The target was mesaconyl-CoA hydratase, an enzyme that adds water across a double bond in its substrate.

Target sequence: MSESVDAKPRRIVQRGLWFEEFETGAVYEHRPGRTVTEADNVLFTTLTMNTQALHLDAAFADELPPFNARLVNSMFTLSTLVGLSVAQLTQGTIVGNLGFSEIAFPKPVFHGDTLYAETEIVEKRESRSRPGEGIVTFAHTGRNQHGDVVATAVRKTMVRKRPEGQ

Its site combined loops and helices, mixing hydrophobic side chains with polar groups and exposed backbone. The binder was an 89-residue minibinder.

Starting sequence: GKDEFMAEFQQIEFNANAEMLALLAANGGKADPKQMEKWRKKYLKKFKKLFKKYMSDPASGVTEASWERFAEGFDAGFAQFMAIQEALQ

The predicted pose of the binder on its target:
């Protein structure tokens, strides 16, 4: 009878989902979106040792049809697509990234575009060899501010099941 | 059209970058000159084929001049990458 009036507030730690909480066939829409800046593209491209003028050299890229501007590095776009899903889906609940497949970039991204991510739960299955863990298959879709698909990827992850007592 | 060209271009570029990283990882983080030259030739050929495919499509914006300029930039970037790798030796 004392549990209804605690002296201390209940503390809730931000987390992604336990394996059991994923809904197969559901699409999780991630927010906020992320606006891509020149600084993002230049930093990521140089950090990952890519020296291509198309991403880095405005004098070159501005004069190169059909681009006519520096192209945002597609690996940055892919990385951001995954990153936008982390808080809602996997923060503190992921064991490991098992790999990607079916990666595509249907439309380009340029500086000033805003990326929005959404993730469909394609399937999930329990791990026979690792009790307390399961494998979730994500289909990630990145869209720009106009709704155009700019990136897609399928990703398998190992995710923790709900701990006992939680 | 332009969208189709861009999608195919980004796929080739992504694959090129992924293969480059795999080659470096397999060689202890070092750029083997023979492997890098083979990589350069492979992907320049793939890009050339892509640009040539879309030159006949007016909506793509791709021209012989755009291919020539792209190829020049690709080789200049490769040369800079190799110079940096040699300096780190």
């Amino acid at each position: 009878m004392s549990e209804s009036v605690d002296a201390k507030p209940r503390r809730i730690v931000q987390r992604g989902l336990w394996f059991e909480e994923f809904e197969t066939g559901a699409v999780y829409e991630h927010r906020p979106g992320r606006t891509v800046t020149e600084a993002d593209n230049v930093l990521f491209t140089t950090l990952t040792m890519n020296t291509q003028a198309l991403h880095l050299d405005a004098a070159f890229a501005d004069e190169l049809p059909p681009f006519n501007a520096r192209l945002v590095n597609s690996m940055f776009t892919l990385s951001t697509l995954v990153g936008l899903s982390v808080a809602q889906l996997t923060q503190g609940t992921i064991v490991g990234n098992l790999g990607f497949s079916e990666i595509a970039f249907p439309k380009p991204v340029f500086h000033g575009d805003t990326l929005y991510a959404e993730t469909e739960i394609v399937e999930k299955r329990e791990s026979r060899s690792r009790p307390g863990e399961g494998i979730v298959t994500f289909a990630h879709t990145g869209r720009n501010q106009h709704g155009d698909v700019v990136a897609t990827a399928v990703r398998k992850t190992m995710v923790r099941k709900r701990p006992e007592g939680q | 059209g332009k969208d189709e060209f861009m999608a195919e271009f980004q796929q080739i570029e992504f694959n090129a970058n992924a293969e480059m990283l795999a080659l470096l990882a397999a060689n202890g983080g070092k750029a083997d000159p023979k492997q890098m030259e083979k990589w350069r030739k492979k992907y320049l050929k793939k890009f050339k084929k892509l640009f040539k495919k879309y030159m006949s499509d007016p909506a793509s914006g791709v021209t012989e001049a755009s291919w020539e300029r792209f190829a020049e930039g690709f080789d200049a970037g490769f040369a800079q990458f190799m110079a940096i790798q040699e300096a780190l030796q």

The structures and binding effects described here were all computed, and none was measured. At the start, binder helix 1 ran past target P66, F67, H55, M75 and the loop from I103 to P108, while helix 3 met target T51, Q52, F60 and L64. Each step changed the current lead, meaning the best binder so far.

The first step changed M to L at position 6, where the helix 1 methionine lay against target P66, F67 and P108. The predicted effect was negative. Leucine kept F67 and P108 but lost P66, suggesting that a shorter, branched side chain could not span this patch.

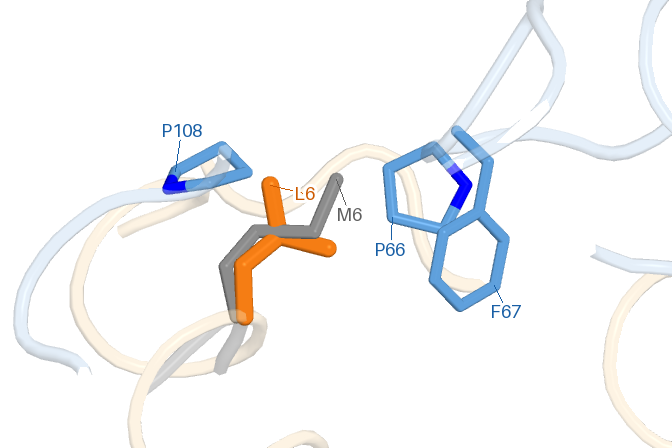
M to L at position 6, with the old side chain gray, the new one orange, and target P66, F67 and P108 blue. Throughout, dashed lines are the polar contacts of just the one model drawn; the discussion ignores those that don't recur across predictions.

Next came I to V at position 84, a helix 3 residue that grazed target T51. Predicted binding was essentially unchanged, and isoleucine stayed. Valine brushed target M49 instead, so neither residue seemed to contribute much.

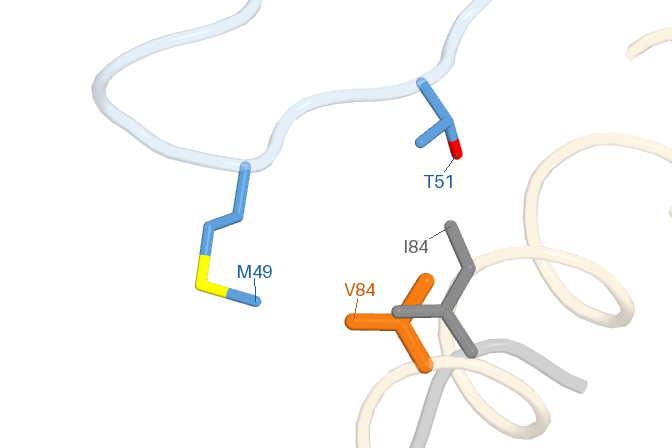
I to V at position 84, beside target M49 and T51.

The third step combined D to A at position 3, R to Q at position 69 and A to S at position 76. The aspartate had formed a salt bridge with target K107, the arginine rested on target F60 and L64, and the alanine had no consistent partner. The set was expected to make little difference and was dropped. The salt bridge and F60 contact disappeared, while binder E13 and F14 picked up target S74. Either the losses were minor or the gains offset them.

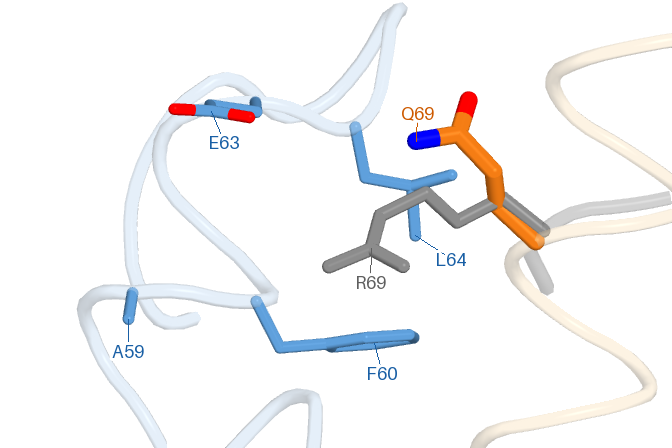
R to Q at position 69, with target F60, E63 and L64.

Changing Q to N at position 10 shortened a helix 1 side chain that hydrogen-bonded to the target backbone at F105 and K107 and touched F105 and P108. This was expected to hurt. Asparagine retained only the packing against F105, probably because its amide no longer reached the backbone.

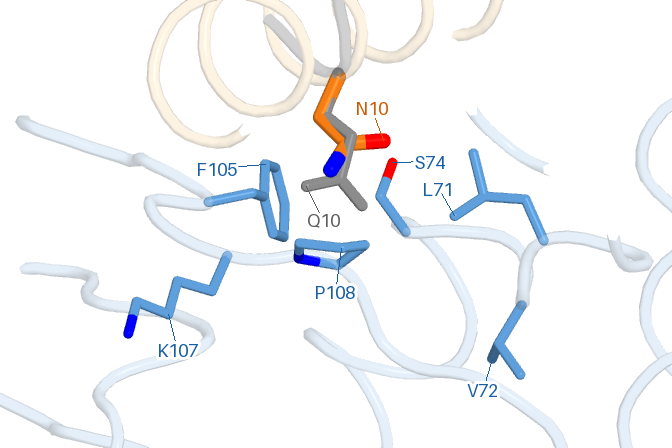
Q to N at position 10, near target F105, K107 and P108.

One helical turn along, E to L at position 13 replaced a glutamate that leaned on target H55 and hydrogen-bonded to it. The prediction was negative. Leucine, whose side chain cannot form hydrogen bonds, only skimmed H55, which pointed to a need for a polar partner there.

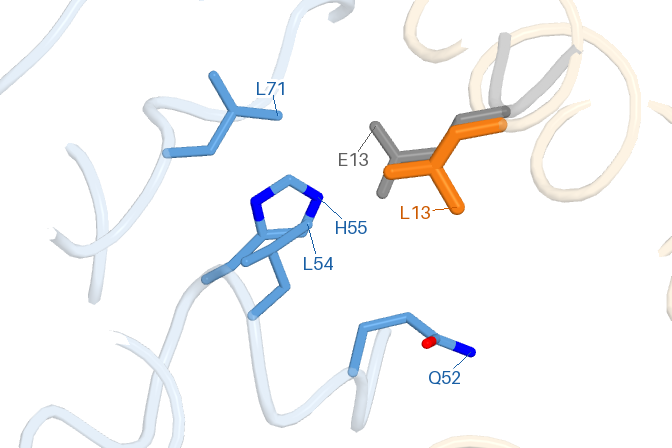
E to L at position 13, with target L54, H55 and L71.

In helix 3, G to T at position 73 added a side chain where glycine lightly touched target Q52 and F60. The change was expected to hurt. Threonine settled against F60, but binder N17, F70 and G77 lost their respective contacts with target M75, L64 and T51. The added bulk may have nudged the binder out of place.

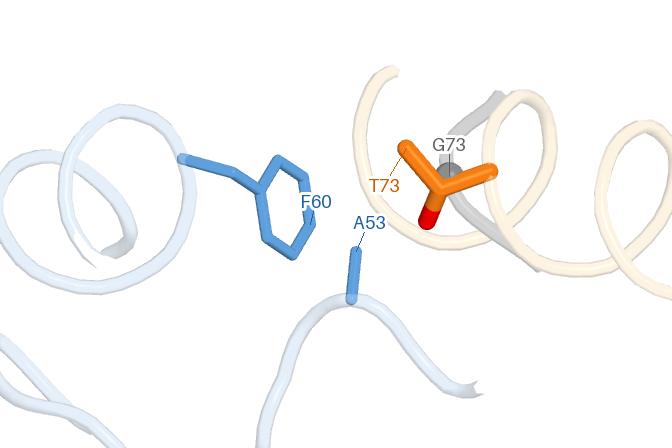
G to T at position 73, beside target A53 and F60.

The seventh step made three changes: A to V at position 7, F to L at position 14 and F to L at position 70. Binder A7 had touched target P106, binder F14 nestled among target M75, L78, I103 and F105, and binder F70 met target L64. The predicted effect was strongly negative. No reliable binding arrangement emerged, so new contacts could not be read. Losing the ring at position 14 was a plausible cause, but it was never tested alone.

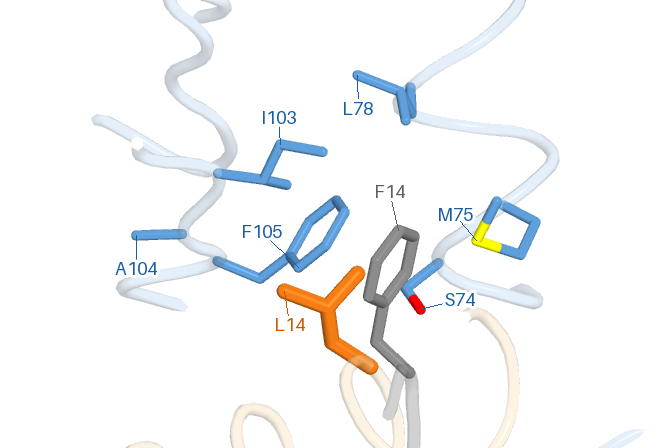
F to L at position 14, among target M75, L78, I103 and F105.

Another step joined K to R at position 2, Q to E at position 10 and F to Y at position 81. The lysine had rested on target P66, the glutamine bonded to the target backbone, and the phenylalanine grazed target M49 and T51. Together they were expected to hurt, leaving the starting design as the current lead. Arginine added a hydrogen bond to the P66 backbone and tyrosine remained peripheral, while glutamate lost the bonds to target F105 and K107. A likely factor was that charged glutamate, unlike glutamine, cannot donate a side-chain hydrogen bond.

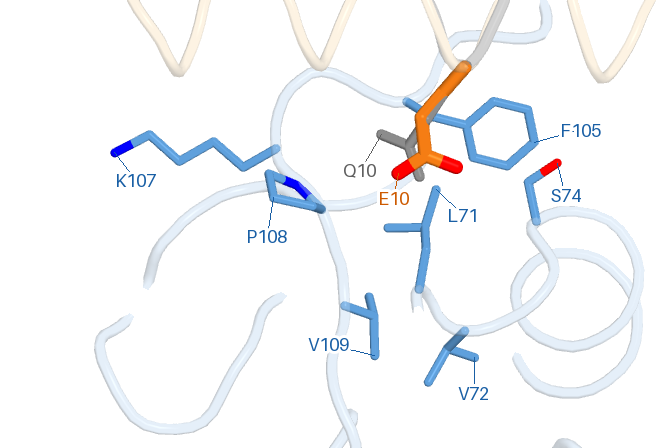
Q to E at position 10, with target L71, F105 and K107.

The ninth step paired F to Y at position 5, which lay on target P66 and F67, with R to K at position 69, which lay on target F60 and L64. The predicted effect was positive, and both entered the current lead. Tyrosine kept the same partners, while lysine also reached target E63, whose negative charge may have suited it. Neither change could be credited alone. The gain came even though binder Q10 lost its bond to target K107 and binder V62 left target P66.

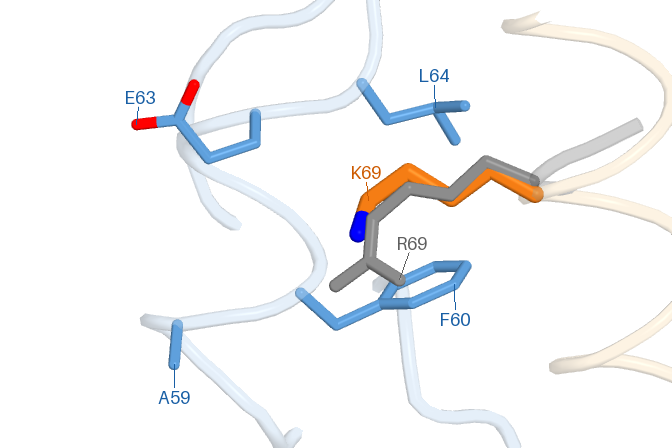
R to K at position 69, near target F60, E63 and L64.

On that design, E to D at position 13 shortened the acid that touched and bonded to target H55. This was expected to help and was carried forward. Aspartate held the hydrogen bond without the packing, and binder L21 gained target T48. Given the earlier leucine result, the polar bond seemed to matter most, with a shorter side chain perhaps letting helix 1 sit closer.

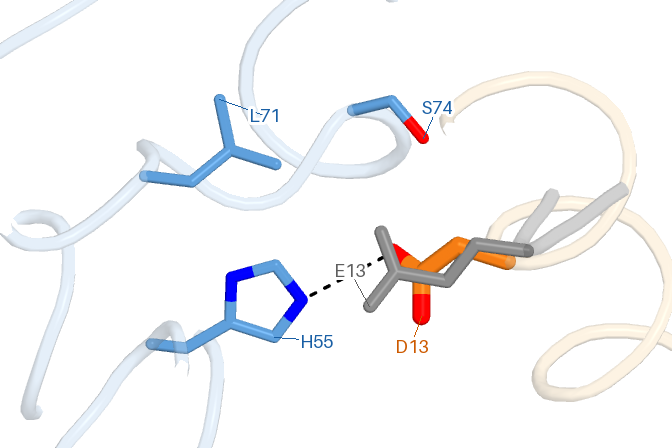
E to D at position 13, with target H55, L71 and S74.

Then D to A at position 3 was combined with Q to M at position 10. By now the aspartate only brushed target P106 and K107, while the glutamine touched target L71 and F105 and bonded to the F105 backbone. The pair was expected to hurt badly. Methionine spread onto target K107 and P108 but gave up the hydrogen bond. Binder Y5 also lost target F67, and binder L21 lost target T48 and M75. Since the alanine had appeared in a neutral step, methionine was the likelier cause, though not an isolated one.

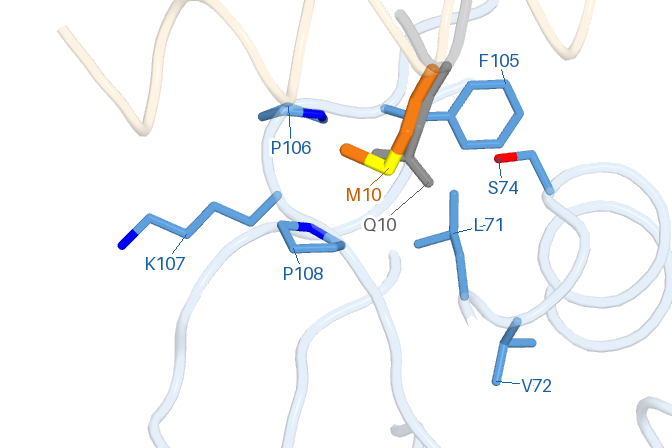
Q to M at position 10, beside target L71, F105, K107 and P108.

The twelfth step changed N to H at position 17, where the helix 1 asparagine sat against target N50 and M75. The prediction was positive, so histidine joined the current lead. It kept those contacts and hydrogen-bonded to target T48, N50 and N73, as well as the T48 backbone, while binder M20 gained target M49. A ring able to both donate and accept hydrogen bonds probably suited this polar pocket.

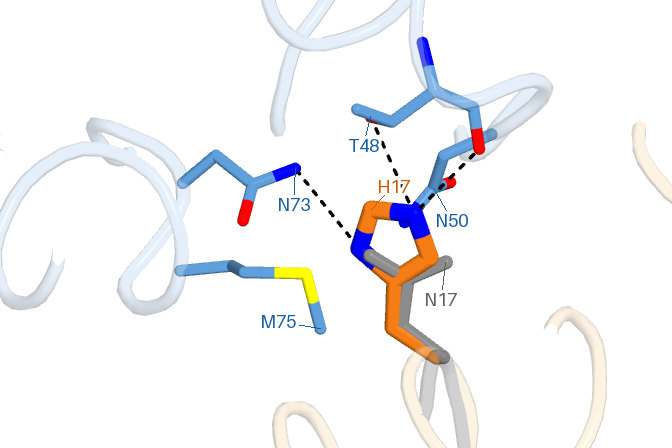
N to H at position 17, among target T48, N50, N73 and M75.

Next were K to L at position 2, Y to F at position 5 and I to Q at position 84. The lysine had touched target P66, the tyrosine covered target P66 and F67, and the isoleucine skimmed target T51. The combination was expected to help, and all three were kept. Each new residue had the same partners as before, while binder V62 regained target P66 and binder Q10 lost target L71. More hydrophobic surroundings may have suited the proline, but the contacts did not clearly explain the gain.

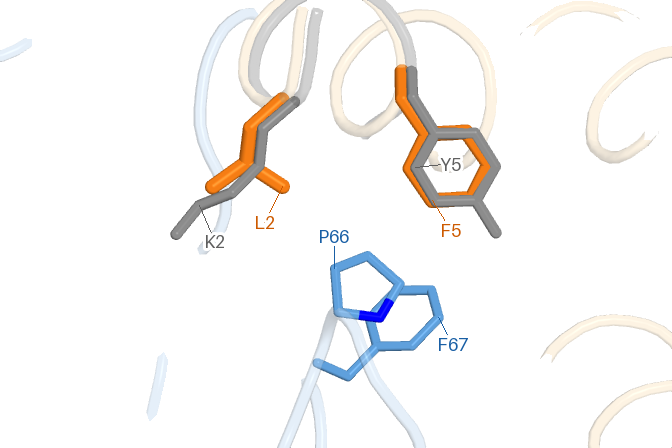
Y to F at position 5 and K to L at position 2, with target P66 and F67.

Back in helix 3, G to N at position 77 replaced a glycine whose backbone hydrogen-bonded to target T51. Its predicted effect was negative. Asparagine bonded to the T51 backbone and pressed against target T51, Q52 and A53, but binder F74 lost its backbone bond to Q52. As at position 73, a side chain seemed to disturb a close approach.

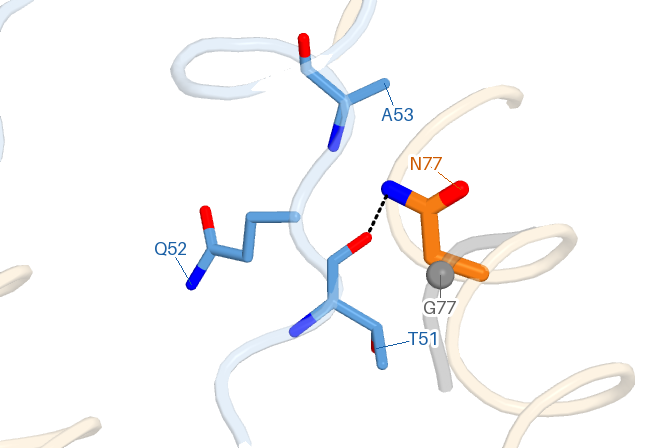
G to N at position 77, beside target T51, Q52 and A53.

The fifteenth step combined A to L at position 7, H to Q at position 17 and F to Q at position 81. The alanine had touched target P106, the histidine filled its polar pocket, and the phenylalanine now rested on target M49 and T51. These changes were expected to hurt. Leucine kept P106. Binder Q17 bonded to target N50 and N73 but not T48, and binder Q81 traded packing for a bond to the M49 backbone. Binder Q10 and M20 also lost target P108 and M49, respectively. Any of these losses could have contributed.

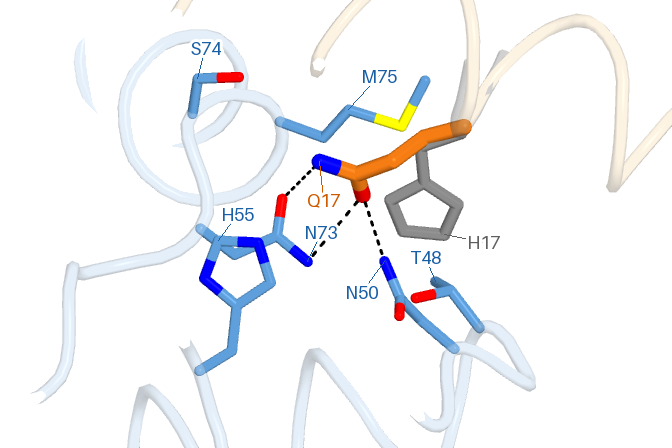
H to Q at position 17, with target T48, N50, N73 and M75.

The best design came from the thirteenth step and was predicted to bind far better than the start. It differed by carrying L2, D13, H17, K69 and Q84, with position 5 back to phenylalanine.

Final sequence: GLDEFMAEFQQIDFNAHAEMLALLAANGGKADPKQMEKWRKKYLKKFKKLFKKYMSDPASGVTEASWEKFAEGFDAGFAQFMAQQEALQ

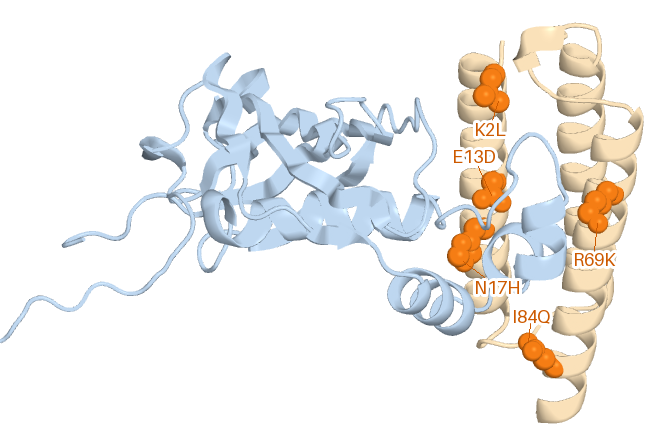
The final complex, with the target pale blue, the binder pale orange and side chains that differ from the start as orange spheres.

Overall, the predictions favored an interface carried mainly by binder helix 1, with three well-fitted polar residues: glutamine at 10 for the target backbone around F105, a short acid at 13 for target H55, and histidine at 17 for target T48, N50 and N73. Around them, the favored design placed hydrophobic L2, F5, M6 and F9 over the target's P66 and F67 region, and aromatic F14 against target M75, L78, I103 and F105. Its helix 3 offered lysine at 69 near target E63 and glycines at 73 and 77. The predictions argued against replacing binder Q10, putting leucine at 6 or 13, enlarging either glycine and, less certainly, removing the rings at 14 and 70.